Nanobody design against a phospholipase D family protein

The target is a phospholipase D family protein from Bacteroidota.

Target sequence: MKVIGTTEISFEIENILNKANKQLILVTPYIKLNPRLQARLSEAFSKVENIYIFHRQNELLAASKEWLSSFSNVRLFPIRNLHAKIYANDSHLIICSMNLYEYSQINNHEIGVILEKTKDKEAFEDALNEVSLILKTEFPDQSL

Starting nanobody, with each chain numbered sequentially as shown: EVQLVESGGGLVQAGGSLRLSCVASGIIISSHPMAWYRQPPGNERDWVATIALETPVYADSVKGRFTVSRDNAKNTLYLQMNSLEPEDTATYYCWDINARIWGQGTLVTVSS

Predicted complex (target, then binder):
């Protein structure tokens, strides 16, 4: 596992989106769609089989919800009191301080850690288990 | 049966314009996110643009030159390509993101 700062977090979030294949997991309290973020998400959504998006309840604009929901491979989960930021695909997972909408703006000092599924197997699985717990707490009938 | 059929490709000089069409049957095109992809000779398919609901978004390489739109009455997706460059030479495909269906493609050749 590797500790990463602001610029590298932004770069690795983009890599996670670009290299996703079977699944993409986005855990971020705040989603503010802008043209650059919509372009990156649209490219990922056009090819990824299953996308799971966890956002803080009541922090997603109606227009943004409508746009995201237009993709049948996207599942949205409004979560009460969500503050975690986790971005994962088939092979990599980031735990960090950066909200998704900030990845293209680089306005803050950020820190995070990147995990590889094969090299950091236990930590990678533990992180996914925490996301699964968040999901089950709010939506007991759902699973990743 | 679901089909997407592209047309409007051809040979054009650099700086020129073309409008591609993608006619859909078996689906209602306005209800699905739709994308344009292109495959340059000898390369993989590259994402060009997506339209979901009324919101178009573009790859950086085509932003400002290409415009995606659709005519819901004709069940047709369009790609207006302006200021064409030789690097835009490719087979262009429409893609229904939700149905996961490709069109057959239409060839665009931009000569210098």

All structures and binding outcomes here are computed, not measured.

1. The binder changes p.Ala35Asn/p.Thr55Ile are predicted to diminish binding greatly against the starting design, the first reference. Ala35 in CDR1 has no stable contact, and Thr55 in CDR2 only grazes target Gln38 and Trp67. The variant has no reliable pose, and these sparse contacts do not explain why.

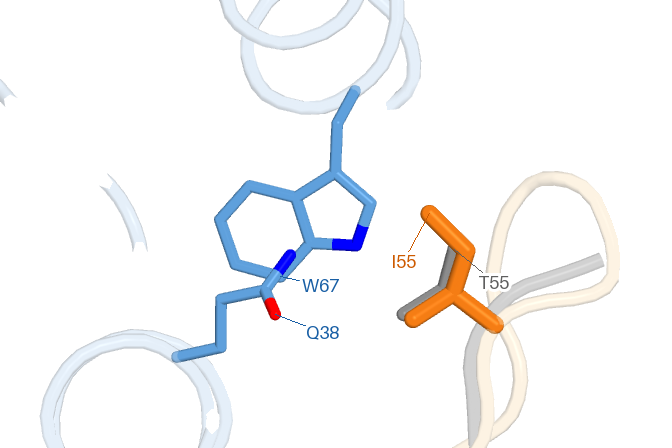
The p.Thr55Ile change overlaid on the reference pose, with the old side chain gray, the new one orange, and target Gln38 and Trp67 blue. Here and below, any dashes link polar atoms that lie close in one sampled model; the discussion ignores those that don't recur across predictions.

2. With p.Ala52Leu, the nanobody is predicted to bind far worse. Its CDR2 alanine rests against target Trp67 and Phe71, whereas the leucine design cannot be placed confidently. These aromatic rings probably leave room for little more than a methyl group.

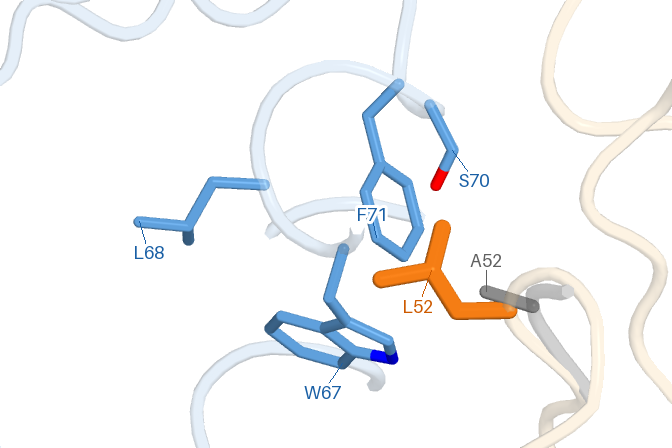
An overlay of p.Ala52Leu near target Trp67, Ser70 and Phe71.

3. The change p.Pro33Asn is predicted to be strongly deleterious. Pro33 in CDR1 lies against target Ser70 and Phe71, and no dependable pose remains with asparagine. A polar amide may be a poor substitute for a compact, nonpolar ring beside phenylalanine.

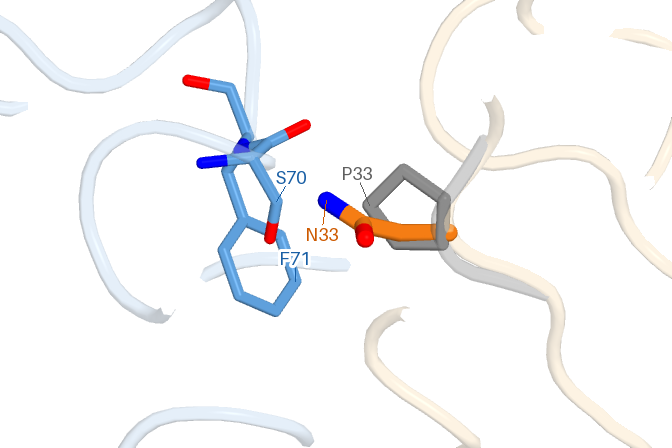
An overlay of p.Pro33Asn beside target Ser70 and Phe71.

4. The p.Asn98His design is far inferior by the score. Asn98 in CDR3 hydrogen-bonds to the target backbone at Ser70 and Ser72 and to the Ser72 side chain, while touching Phe71. Histidine leaves the pose uncertain, perhaps because its ring cannot reproduce the amide's bonding geometry.

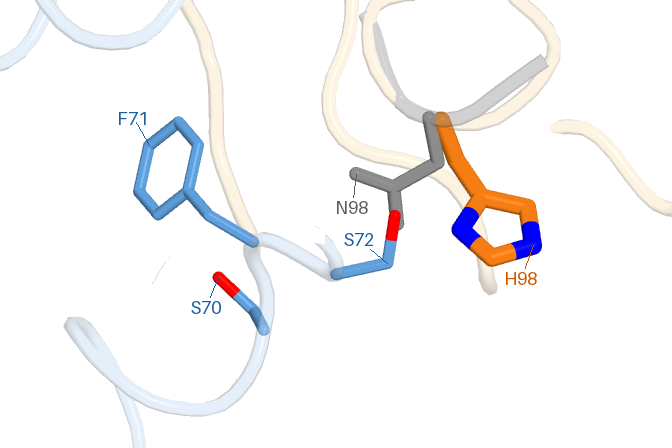
An overlay of p.Asn98His with target Ser70, Phe71 and Ser72.

5. Introducing p.Pro33Arg is predicted to diminish binding sharply. No credible arrangement replaces the proline's packing against target Ser70 and Phe71. Both a short amide and a long cation fare badly here, suggesting that proline's shape or backbone constraint matters.

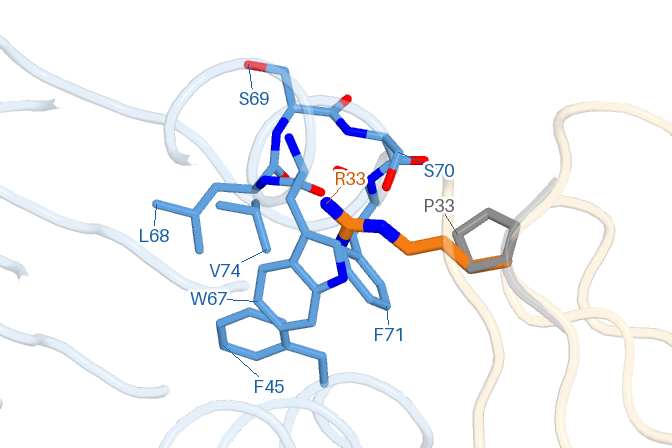
An overlay of p.Pro33Arg among target Phe45, Trp67, Ser70 and Phe71.

6. The p.Thr50Tyr design is predicted to bind much worse. Thr50 in CDR2 sits against Ser42 on a target helix, and the variant finds no convincing pose. A phenol ring is probably too bulky for this space.

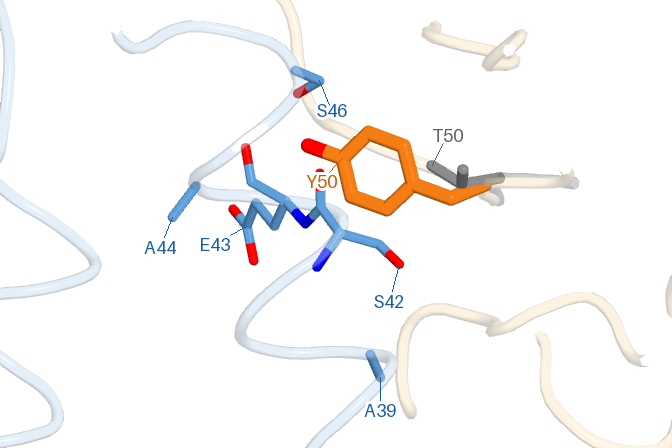
An overlay of p.Thr50Tyr near target Ala39, Ser42, Glu43 and Ser46.

7. Together, p.Ala35Asn/p.Tyr58Thr are predicted to be highly deleterious. Binder Ala35 lacks a steady partner, and Tyr58 in CDR2 merely brushes target Ala39. The new complex is not modelled reliably, and neither change can be singled out.

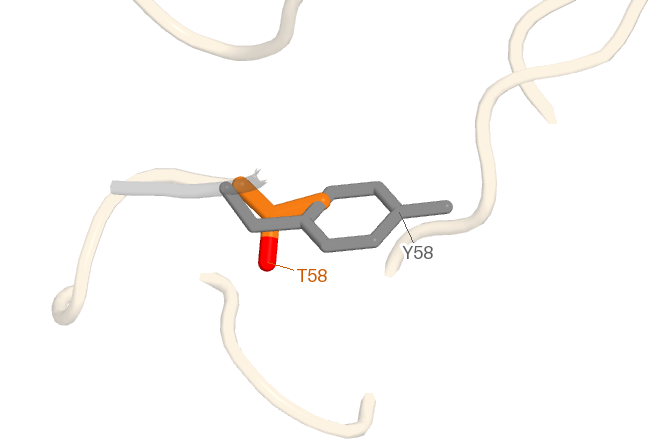
The p.Tyr58Thr change overlaid on the reference pose.

8. With p.Tyr58Asp, the nanobody is predicted to bind better and becomes the reference. Aspartate, like tyrosine, hardly reaches target Ala39, so direct contacts do not explain the gain. Its negative charge might suit the neighborhood of target Arg40.

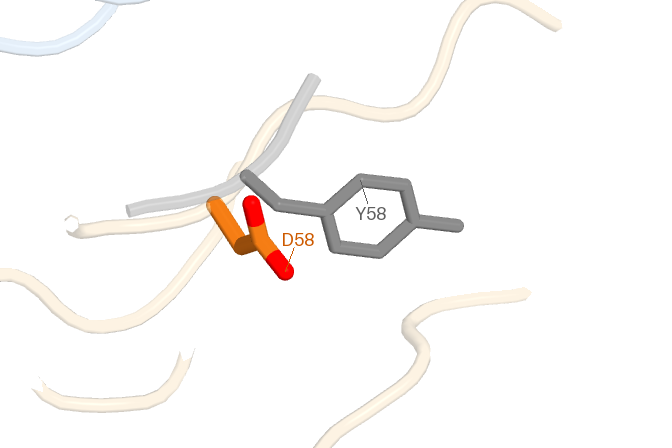
A close-up of p.Tyr58Asp in the binder.

9. Adding p.Val57Thr is predicted to boost binding, and the change is carried forward. In CDR2, threonine keeps valine's packing against target Gln38 and Ala39, and also touches and hydrogen-bonds to Ser42. A hydroxyl gained with little change in shape plausibly explains the benefit. Elsewhere, binder Trp47 now meets target Ser42, and binder Thr50 replaces Tyr37 in hydrogen-bonding to target Ser46.

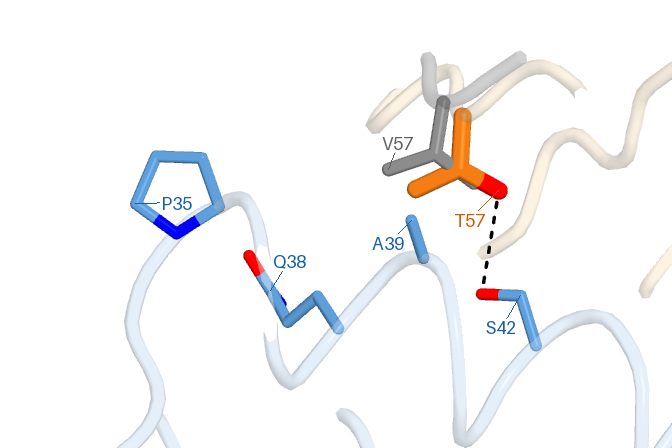
The p.Val57Thr change with target Pro35, Gln38, Ala39 and Ser42.

10. The p.Ser31Thr/p.Ala52Val design is greatly inferior by the score. In the reference, Ser31 of CDR1 skims target Ser70, and binder Ala52 meets target Trp67 and Phe71; the variant has no trustworthy pose. Crowding at position 52 would agree with the leucine result, although valine is not tested alone.

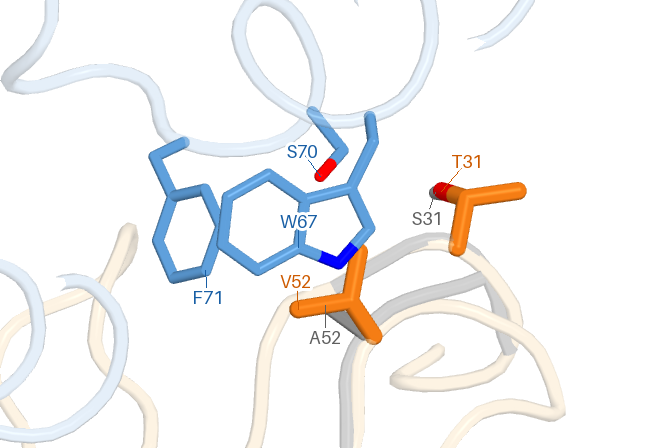
An overlay of p.Ser31Thr/p.Ala52Val near target Trp67, Ser70 and Phe71.

11. Combining p.Thr50Ala/p.Leu53Ala is predicted to diminish binding greatly. In CDR2, Thr50 touches target Ser42 and hydrogen-bonds to Ser46, while Leu53 covers target Glu66, Trp67 and Ser70. Neither alanine holds a steady contact, the pose shifts, and binder Thr57 loses its packing against target Ser42. The shortened side chains probably fail to reach, though their separate effects are unknown.

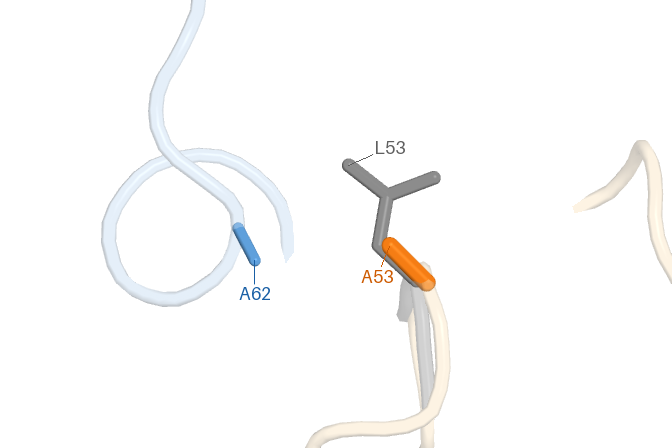
The p.Leu53Ala change near target Ala62, with the old binder laid onto the new pose.

12. The change p.Ala35Gln is predicted to be strongly deleterious. Binder Ala35 now lightly touches target Ser46, and with glutamine the complex cannot be placed reliably. The longer side chain may overfill the gap beside this helix.

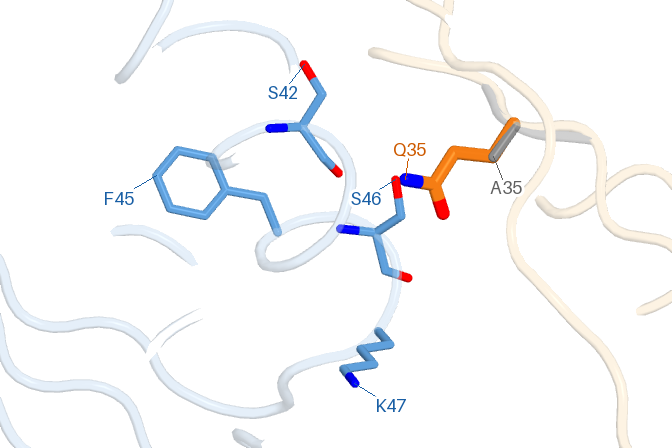
An overlay of p.Ala35Gln beside target Ser42, Phe45, Ser46 and Lys47.

13. With p.Asp58Arg, the design is predicted to bind worse, so aspartate stays. Both residues only graze target Ala39, leaving the contacts uninformative. An electrostatic preference would fit aspartate's advantage over both tyrosine and arginine.

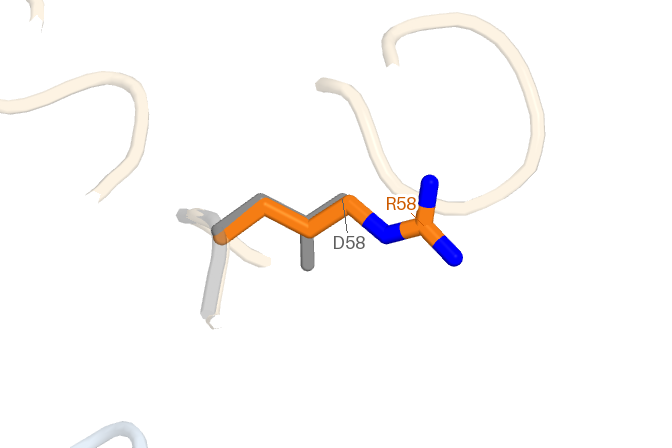
A close-up of p.Asp58Arg in the binder.

14. Applied to the current reference, p.Ala35Asn/p.Thr55Ile is predicted to be beneficial, and both changes are kept. Marginal contacts become packing, with Asn35 against target Ser46 and Ile55 against target Trp67. A short amide plausibly suits the serine, and a hydrocarbon the indole, but neither change is isolated. The hydrogen bond to target Ser46 returns from binder Thr50 to Tyr37. Binder Trp47 gains target Ala39, binder Ile97 trades target Phe71 for Lys47, and binder Thr57 stops packing against target Ser42. The same pair is strongly deleterious by the score in design 1, so its effect appears to depend on Thr57, Asp58 or both.

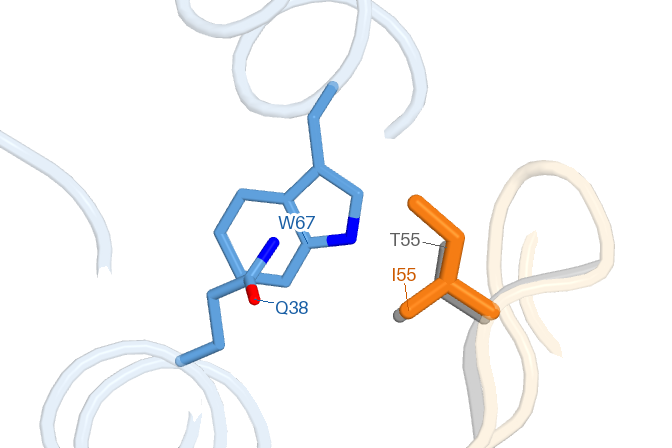
The p.Thr55Ile change beside target Gln38 and Trp67.

15. The p.Thr50Ile/p.Ile55Phe design is predicted to bind far worse. In the reference, binder Thr50 meets target Ser42 and binder Ile55 meets target Trp67; the variant's placement is uncertain. Added bulk at either site, or loss of the threonine hydroxyl, could be responsible.

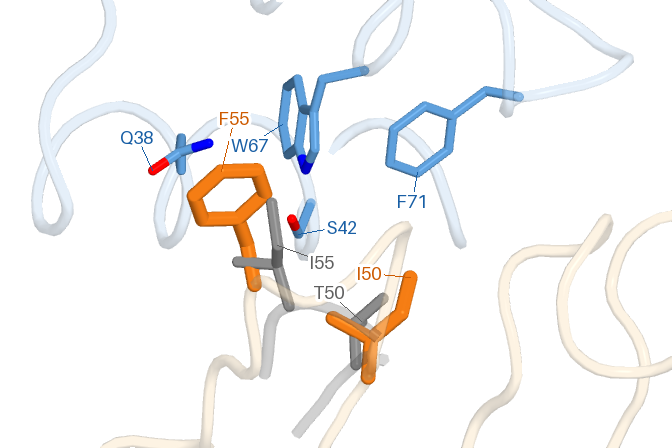
The p.Thr50Ile/p.Ile55Phe changes with target Gln38, Ser42, Trp67 and Phe71.

16. The change p.Ile97Leu is predicted to be about neutral and is not retained. This CDR3 residue keeps its contact with target Ser46 and exchanges Lys47 for Asn73, while binder Thr50 gains target Phe71. The two similarly sized hydrophobic side chains seem to pack comparably.

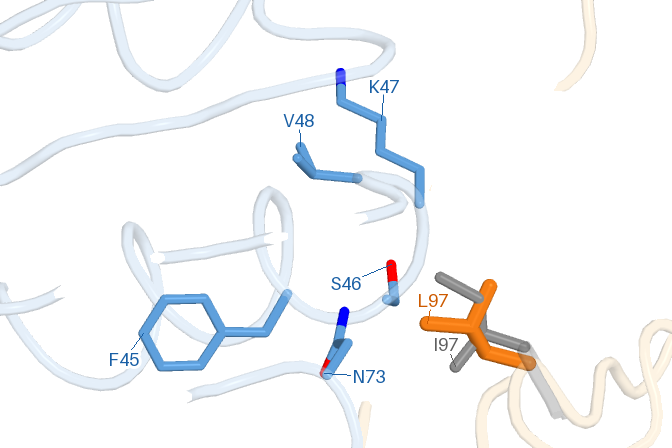
The p.Ile97Leu change near target Ser46, Lys47 and Asn73.

17. With p.Ile55Gln/p.Arg100Leu, the design is far inferior by the score. The changes remove the isoleucine lying against target Trp67 and the CDR3 arginine that forms a salt bridge with target Glu49, and no reliable pose emerges. Lost hydrophobic packing, lost charge pairing or both may account for this.

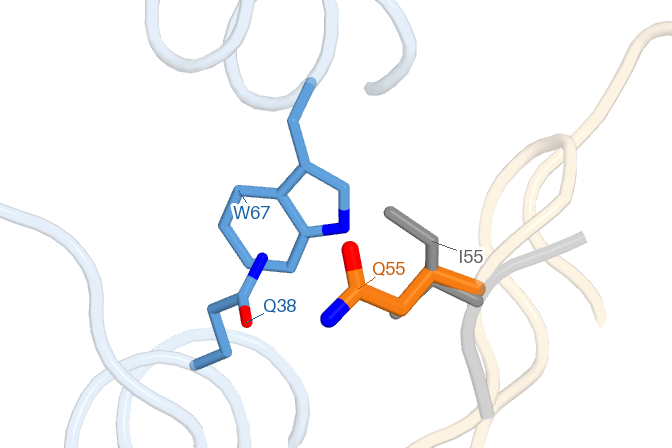
An overlay of p.Ile55Gln beside target Gln38 and Trp67.

18. Introducing p.Trp95Asn is predicted to diminish binding severely. Trp95 in CDR3 hydrogen-bonds to the backbone of target Ser46, whereas asparagine, probably too short, has no lasting contact. Binder Ile97 moves from target Lys47 to Phe71, and binder Asn98 regains bonds to the target backbone at Ser70 and Ser72, evidently without compensating.

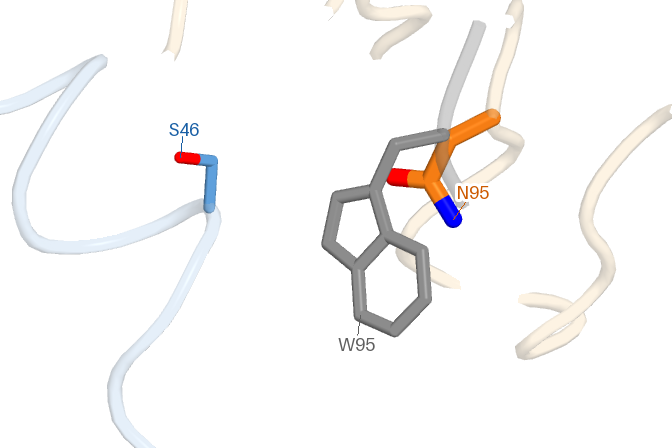
The p.Trp95Asn change beside target Ser46.

The best overall is design 14, which carries p.Ala35Asn/p.Thr55Ile/p.Val57Thr/p.Tyr58Asp. It is predicted to bind far better than the start, with a confidently modelled interface.

Final sequence: EVQLVESGGGLVQAGGSLRLSCVASGIIISSHPMNWYRQPPGNERDWVATIALEIPTDADSVKGRFTVSRDNAKNTLYLQMNSLEPEDTATYYCWDINARIWGQGTLVTVSS

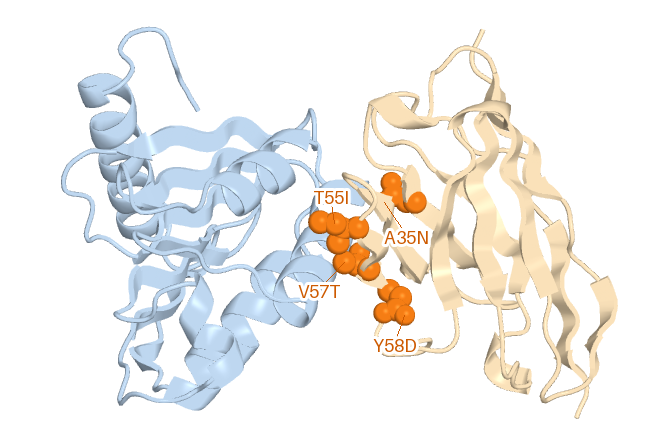
The whole final complex, with the target pale blue, the binder pale orange, and side chains that differ from the start as orange spheres.

Around target Trp67, Ser70 and Phe71, the predictions favor closely fitted nonpolar side chains on the binder: proline at 33, alanine at 52, and aliphatic residues at 53 and 55. Along the target helix from Gln38 to Lys47, they favor compact polar residues, namely binder Asn35, Thr50 and Thr57, the last bonding to target Ser42. Support for the choices at 35, 53 and 55 comes from paired changes. The binder's aromatic residues meet the same helix, with framework Trp47 supplying packing and Tyr37 and Trp95 hydrogen-bonding to target Ser46.

Elsewhere, the favored binder has isoleucine or leucine at 97, aspartate at 58, and Asn98 bonded to target Ser72. It also keeps salt bridges from Asp60 to target Arg40 and from Arg100 to target Glu49. The predictions argue against enlarging binder positions 50 or 52, placing glutamine at 35 or arginine at 58, and giving up Pro33, Trp95 or Asn98.